The site on this bulb-type lectin domain-containing protein from Streptomyces posed a problem of mixed chemistry. Aliphatic and aromatic side chains on its strands lay among acids, arginines and loop backbone, so a binder had to cover greasy surface while satisfying the polar groups around it.

Target sequence: MANAEFPAGTRIVRNQALTNGRGDSSLRLQEDGNFVLYQEDKPTWQAENVYPNGREALFAYDGNLVVFDEDQSVIWESGTGSPDNRGSVLALQDDHNLVIYNRDGRPIWATGTNT

Starting nanobody (VHH): QVQLQESGGGLVQAGGSLRLSCAASERLDDDYAMGWFRQGPGKEREFAAAISLSDGTTYYADSVKGRFTISRDNDKNTVYLQMNSLKPDDTAVYYCAAALAWDYVPTRNDRLYYYWGQGTQVTVSS

The predicted pose of the binder on its target:
């Protein structure tokens, strides 16, 4: 399998990461509170304005990727939450892009970090 | 295109009760939660209560716990907020909201709610 796909309900807490199928990309919620995408140990993307407050990330049932602070308030989102985006998957790809695909297989959000 | 309409707001004396209603323009399926937020004068909008339409689980802000009760009708297109032992600090515009809540009920996270009512004023006099 070239890509790793993650269903709604997937959570990342501090010091946890998702990895792609090849194992050379990771999406990490860091102990310092930042939410960062890596390719081969280099940061390629971060969620804007999350540092230093990120406590948990969730790929939600409505297709949104969200980061919460310690008070469980949303401090960052992909902005893809919609009843129409039920059945979406979060893909951390072997081309190092992080992509949300809707249930029809169309990309609805991406970091644009593909190589 | 779900529309939410609140009703039941008004003026009430401290210690009194009110019951708010929120009607959805169409039946929401079991995947949703409905909730109530409020915004007092000069304050940020805050969570009050929510209910999951799948299993009826209820959630409350600490400031209203024990005094407010959220419930739903059998058709799941109307929710109610029974507000007892009202205090002047409960004075606010109360907003009904709805969001998907299959594996997580958004509770306080107003950014996660898709549908919002226009609000109903509740005023609690001393």
């Amino acid at each position: 399998m070239a890509n790793a796909e993650f269903p709604a309900g997937t959570r990342i807490v501090r010091n946890q990461a998702l990895t792609n199928g090849r194992g050379d990309s990771s999406l990490r919620l860091q102990e310092d509170g930042n939410f960062v995408l890596y390719q081969e140990d280099k940061p390629t993307w971060q969620a804007e304005n999350v540092y230093p407050n990120g406590r948990e990330a969730l790929f939600a049932y409505d297709g949104n990727l969200v980061v919460f602070d310690e008070d469980q308030s949303v401090i960052w989102e992909s902005g893809t939450g919609s009843p129409d985006n039920r059945g979406s998957v979060l893909a951390l790809q072997d081309d190092h892009n992080l992509v949300i695909y809707n249930r029809d297989g169309r990309p609805i959000w991406a970091t644009g970090t593909n190589t | 295109q779900v529309q939410l309409q609140e009703s039941g707001g008004g003026l009430v004396q401290a210690g009194g009760s009110l019951r708010l209603s929120c009607a959805a323009s169409e039946r929401l399926d079991d995947d949703y939660a409905m909730g109530w937020f409020r915004q007092g004068p000069g304050k940020e909008r805050e969570f009050a209560a929510a209910i999951s339409l799948s299993d009826g689980t209820t959630y409350y802000a600490d400031s209203v716990k024990g005094r407010f009760t959220i419930s739903r009708d059998n058709d799941k297109n109307t929710v109610y907020l029974q507000m007892n032992s009202l205090k002047p600090d409960d004075t606010a515009v109360y907003y009904c909201a709805a969001a998907l809540a299959w594996d997580y009920v958004p509770t306080r996270n107003d950014r996660l709610y898709y549908y919002w009512g226009q609000g109903t004023q509740v005023t609690v006099s001393s």

The structures and binding outcomes described here were all predicted by computer, not measured. Numbering is sequential along each chain and follows no antibody scheme.

At the start, binder CDR1 offered Asp29 and Asp31 to target Arg86. CDR3 made the remaining contacts, reaching the target's strand residues Leu58, Phe68 and Glu77 and the loops around Tyr61, Val74 and Pro83. A script chose the swaps, and each variant was compared with the template, the best design up to that point.

The variant p.Asp29Gln + p.Asp31Tyr + p.Arg108Tyr was predicted to weaken binding greatly and could not be placed reliably on the target. It removed the acids paired with target Arg86, plausibly a costly loss, along with the CDR3 arginine that had hydrogen-bonded to the backbone of target Asp71.

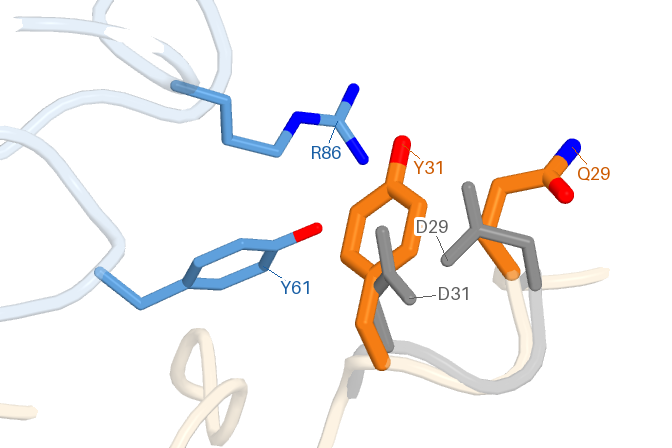
Swaps p.Asp31Tyr and p.Asp29Gln, laid onto the earlier pose by target Tyr61 and Arg86, with old side chains gray, new ones orange and target residues blue. Here and below, any dashes link polar atoms that lie close in one sampled model; the text follows the consensus of the predictions, so the two can differ.

With p.Asp31His + p.Asp103Leu, the modelled interaction got much weaker, and its geometry was uncertain. Binder Asp31 had engaged target Tyr61 and Arg86, while Asp103 in CDR3 had hydrogen-bonded to the backbone of target Gly9. Neither replacement kept the negative charge.

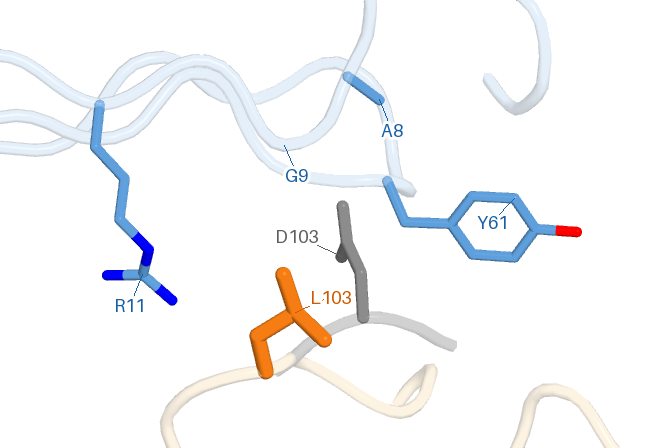
Swap p.Asp103Leu, laid onto the earlier pose near target Ala8, Gly9, Arg11 and Tyr61.

Next, p.Tyr32Asp + p.Leu112Ala underperformed badly in silico, with no trustworthy binding mode. Binder Tyr32 in CDR1 had only grazed target Pro83 and Arg86, but Leu112 in CDR3 had rested on target Val74, which alanine may have been too short to cover.

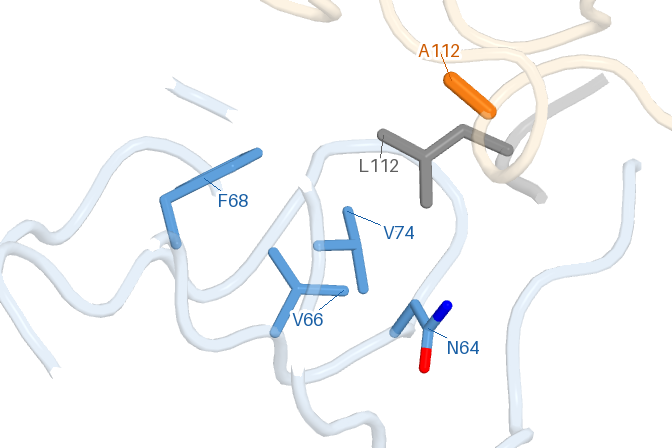
Swap p.Leu112Ala, laid onto the earlier pose near target Asn64, Val66, Phe68 and Val74.

The CDR3 pair p.Tyr104Arg + p.Tyr114Phe was far inferior by the score and left the placement unresolved. Arginine put a charge where binder Tyr104 had met the hydrophobic target Leu58 and Phe68. Phenylalanine lacked the hydroxyl with which binder Tyr114 probably hydrogen-bonded to target Asp62.

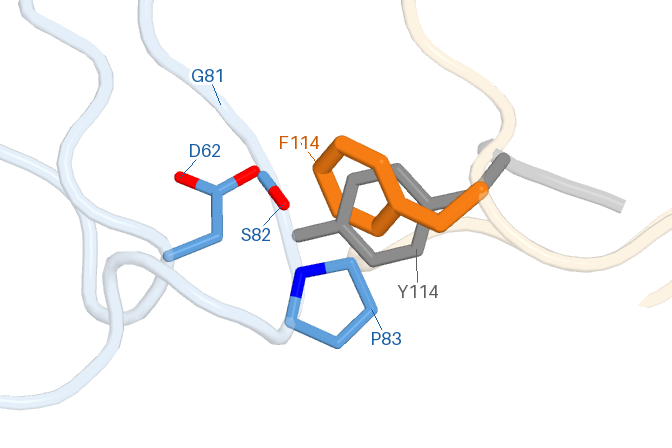
Swap p.Tyr114Phe beside target Asp62, Gly81, Ser82 and Pro83.

For p.Leu112Asp + p.Tyr115Asp, predicted binding weakened sharply, again without a dependable model. These CDR3 positions had covered target Val74 and Pro83, respectively, and such nonpolar partners would hardly repay the cost of stripping water from a carboxylate.

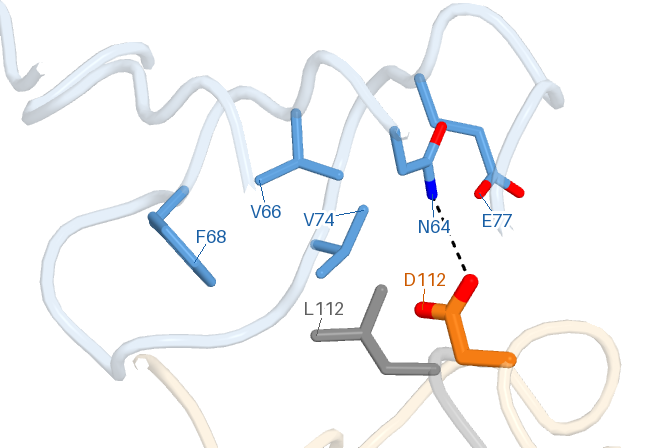
Swap p.Leu112Asp near target Asn64, Val66, Phe68, Val74 and Glu77.

The variant p.Leu100Asp + p.Trp102Ile also underperformed heavily in silico, its orientation in doubt. In CDR3, Leu100 had nestled against target Asp62, Pro83 and Arg86, and Trp102 against target Tyr61. An acid at 100 might have been repelled by Asp62, though the two swaps could not be separated.

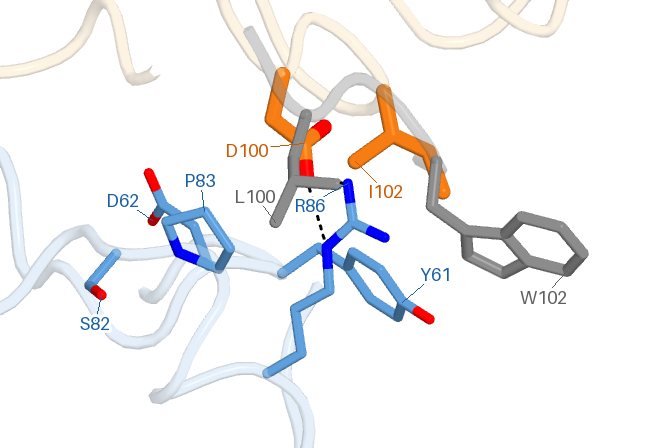
Swaps p.Leu100Asp and p.Trp102Ile near target Tyr61, Asp62, Ser82, Pro83 and Arg86.

The pair p.Trp102Asp + p.Tyr114His was predicted to strengthen binding greatly and became the template. Binder Asp102 still lay against target Tyr61, although binder Asp31 lost its hold on that residue. Binder His114 gave up target Gly81 but kept the hydrogen bond to Asp62 and the contacts with Ser82 and Pro83. A smaller ring that could still donate a hydrogen bond may have suited these loops, but the contacts did not explain so large a gain.

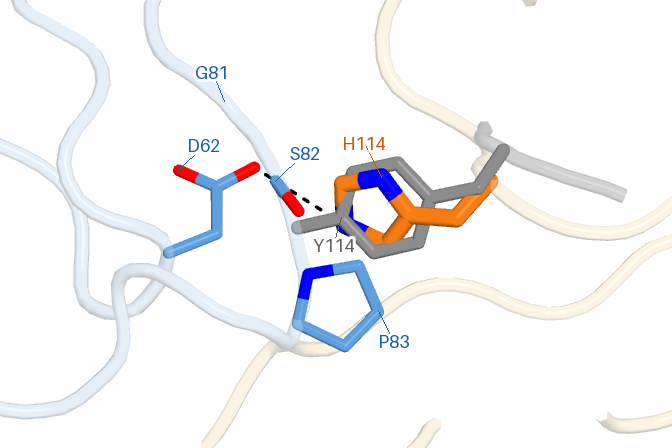
Swap p.Tyr114His beside target Asp62, Gly81, Ser82 and Pro83.

On this template, p.Asp102Thr + p.Asn109Arg made the modelled interaction much weaker. Binder Thr102 stayed against target Tyr61, which binder Leu100 now also touched. In CDR3, Asn109 had hydrogen-bonded to the backbone of target Gln72 and Val74. Arg109 instead met target Phe68 and formed a salt bridge with Glu56, close to the like charge of Arg11. Losing the backbone anchor probably mattered.

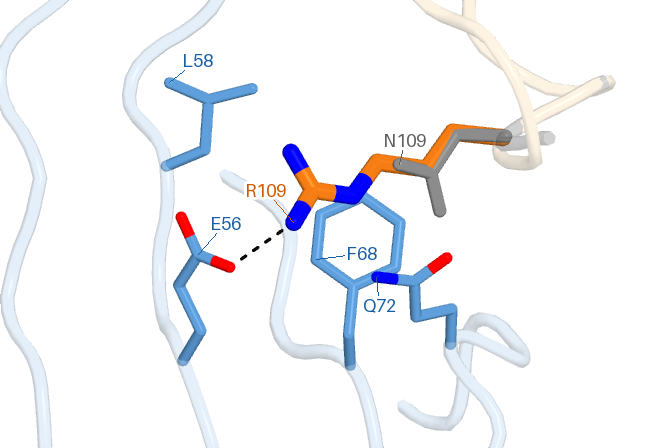
Swap p.Asn109Arg near target Glu56, Leu58, Phe68 and Gln72, with the old binder laid onto the new pose.

The variant p.Gly56Asp + p.Pro106Val outperformed the template in silico and replaced it. Binder position 56, in CDR2, had no lasting target contact before or after, and Val106 in CDR3 only brushed target Leu58. Nearby, binder Asp103 gained a salt bridge to target Arg11 and Val105 reached target Phe68 and Gln72, while Tyr104 left Leu58. Removing the rigid proline may have let the loop resettle.

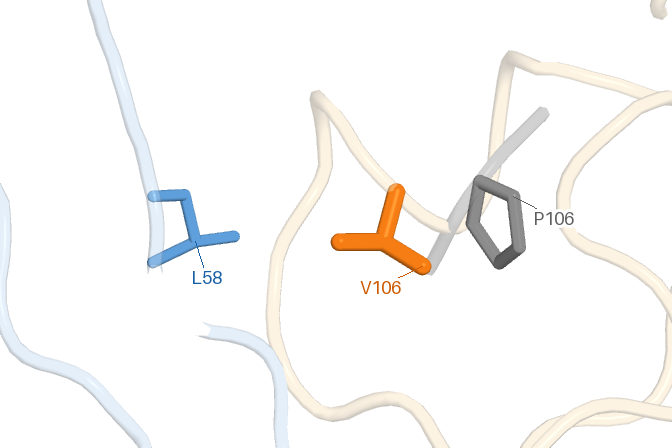
Swap p.Pro106Val beside target Leu58.

By the score, p.Asp31Tyr + p.Asn109Arg was far inferior. Binder Tyr31 leaned on target Tyr61 and Arg86 without the salt bridge. Binder Arg109 bonded to the backbone of target Asp71 and Gln72, but once more missed Val74, suggesting that it was too long for the asparagine's niche. The template's hydrogen bond from Asp102 to target Tyr61 and its contact from Leu112 to target Val66 also disappeared.

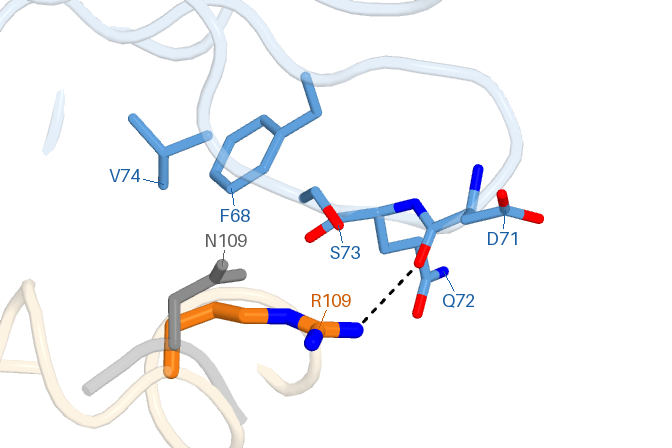
Swap p.Asn109Arg near target Phe68, Asp71, Gln72, Ser73 and Val74.

The CDR3 triple p.Asp103Glu + p.Arg111His + p.Leu112Arg was predicted to weaken binding severely and gave no credible complex. It lengthened the acid paired with target Arg11 and removed the arginine paired with target Glu77. It also put a charge where leucine had covered target Val66, Phe68 and Val74, a likely mismatch.

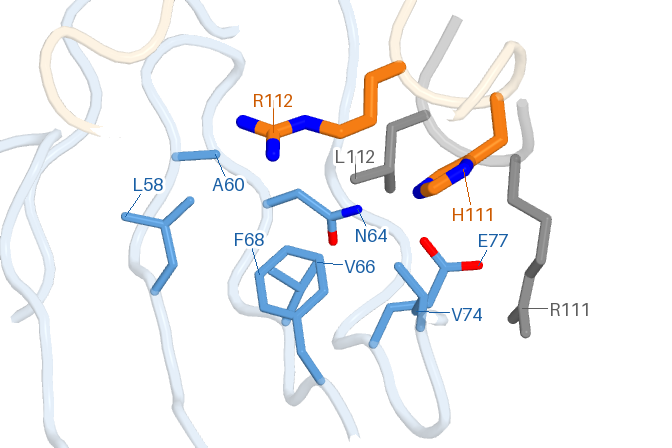
Swaps p.Leu112Arg and p.Arg111His near target Leu58, Ala60, Asn64, Val66, Phe68, Val74 and Glu77.

The modelled interaction got far weaker with p.Asp31Glu + p.Leu100Trp. Binder Glu31 kept its charge yet scarcely reached target Arg86, and Trp100 traded target Pro83 for Tyr61 while keeping Asp62 and Arg86. Binder Asp102 and Asp103 lost their grip on target Tyr61 and Arg11, as though the bulky indole had displaced the loop.

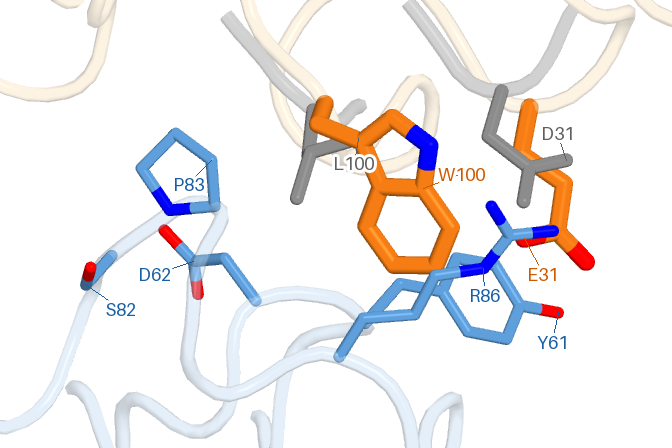
Swaps p.Leu100Trp and p.Asp31Glu near target Tyr61, Asp62, Ser82, Pro83 and Arg86.

In silico, p.Leu100Pro + p.Asn109His + p.Leu112Tyr underperformed by a wide margin, with no reliable placement. Proline constrained the backbone facing target Asp62, Pro83 and Arg86, while larger rings replaced the asparagine and leucine that met target Val74. Any of these could have spoiled the fit.

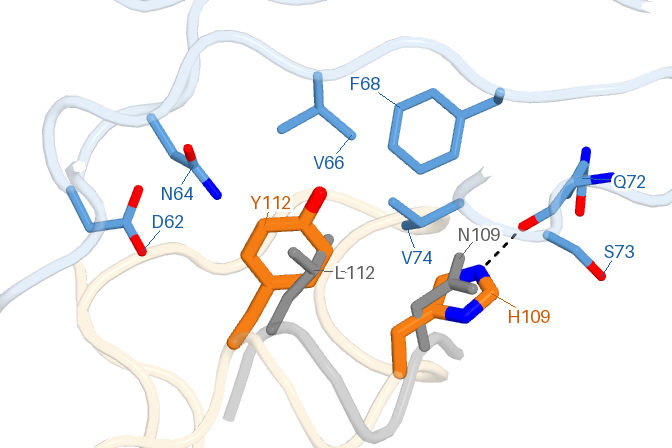
Swaps p.Leu112Tyr and p.Asn109His near target Asp62, Asn64, Val66, Phe68, Gln72, Ser73 and Val74.

The variant p.Thr57Ser + p.Ala101Thr + p.Val105Leu was superior by the score and became the template. Binder positions 57 in CDR2 and 101 in CDR3 stayed without persistent target contacts. Binder Leu105 kept target Phe68 and Gln72 and extended to Glu56. Its longer reach was a plausible source of the gain, though it was never tested alone.

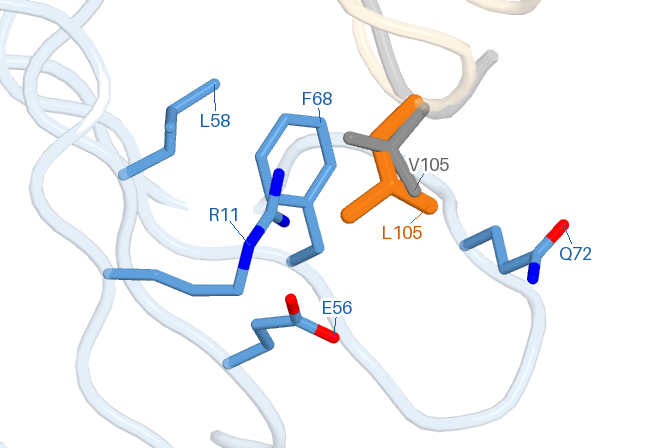
Swap p.Val105Leu near target Arg11, Glu56, Leu58, Phe68 and Gln72.

With p.Asp31Ala + p.Asp102Tyr, predicted binding was essentially unchanged, and the template stayed. Binder position 31 lost its salt bridge to target Arg86 and position 102 its hydrogen bond to target Tyr61, but both new side chains lay against Tyr61. Nonpolar contact may have compensated, so neither acid appeared indispensable.

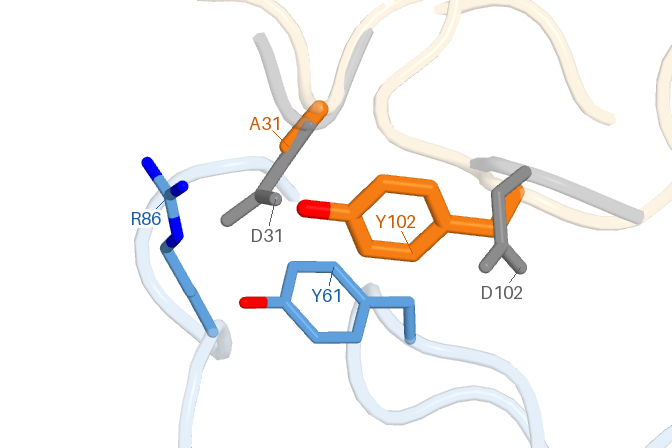
Swaps p.Asp31Ala and p.Asp102Tyr beside target Tyr61 and Arg86.

The pair p.Leu105Pro + p.Arg111Lys was predicted to weaken binding. Binder Pro105 no longer reached target Glu56. Binder Lys111 still touched target Val74 but lost the bond to its backbone and the salt bridge to Glu77, suggesting that charge alone could not replace arginine's branched head. Hydrogen bonds from binder Asp102 to target Tyr61 and from binder Arg108 to target Gln72 also went.

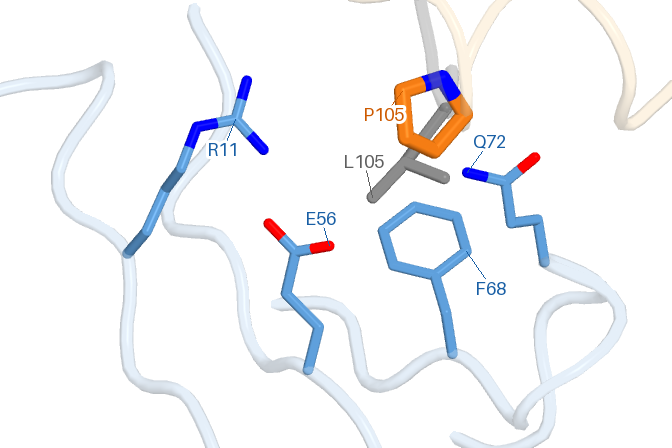
Swap p.Leu105Pro near target Arg11, Glu56, Phe68 and Gln72.

The variant p.Tyr32Phe + p.Arg111Tyr was far inferior by the score. Binder position 32 remained marginal, just grazing target Arg86. Binder Tyr111 kept none of arginine's contacts with target Val74 and Glu77, making it the likelier cause.

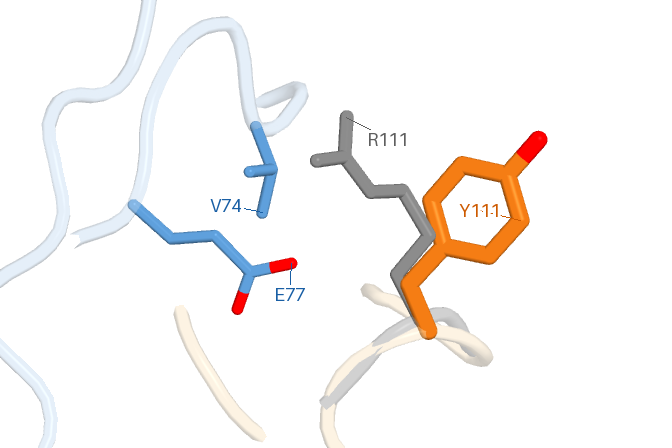
Swap p.Arg111Tyr near target Val74 and Glu77.

The best design overall carried p.Gly56Asp + p.Thr57Ser + p.Ala101Thr + p.Trp102Asp + p.Val105Leu + p.Pro106Val + p.Tyr114His. It far outperformed the starting nanobody in silico, with a confidently modelled interface.

Final sequence: QVQLQESGGGLVQAGGSLRLSCAASERLDDDYAMGWFRQGPGKEREFAAAISLSDDSTYYADSVKGRFTISRDNDKNTVYLQMNSLKPDDTAVYYCAAALTDDYLVTRNDRLYHYWGQGTQVTVSS

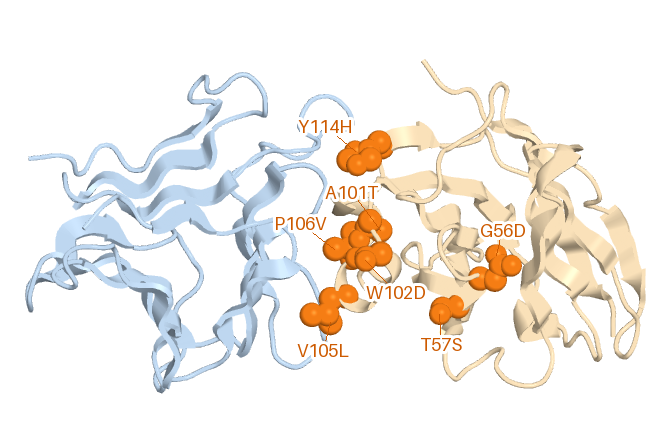
The whole final complex, with the target pale blue, the binder pale orange and side chains that differ from the start as orange spheres.

Although no swap was tested alone, the predictions favored a CDR3 with medium-sized aliphatic side chains: Leu100 against target Tyr61, Asp62 and Arg86, Leu105 against target Glu56, Phe68 and Gln72, and Leu112 over target Val66, Phe68 and Val74. Around these they favored closely fitted polar groups: Asn109 on the backbone of target Gln72 and Val74, Arg111 linking target Val74 and Glu77, His114 on target Asp62, and Asp103 opposite target Arg11. Binder Arg108 and Tyr115 held target Gln72 and Pro83, and the CDR1 aspartates paired with target Arg86, although positions 31 and 102 tolerated alanine and tyrosine together. The predictions argued against charges or large rings at binder positions 100 and 112, longer side chains at 109, and giving up the arginine at 111, even for lysine.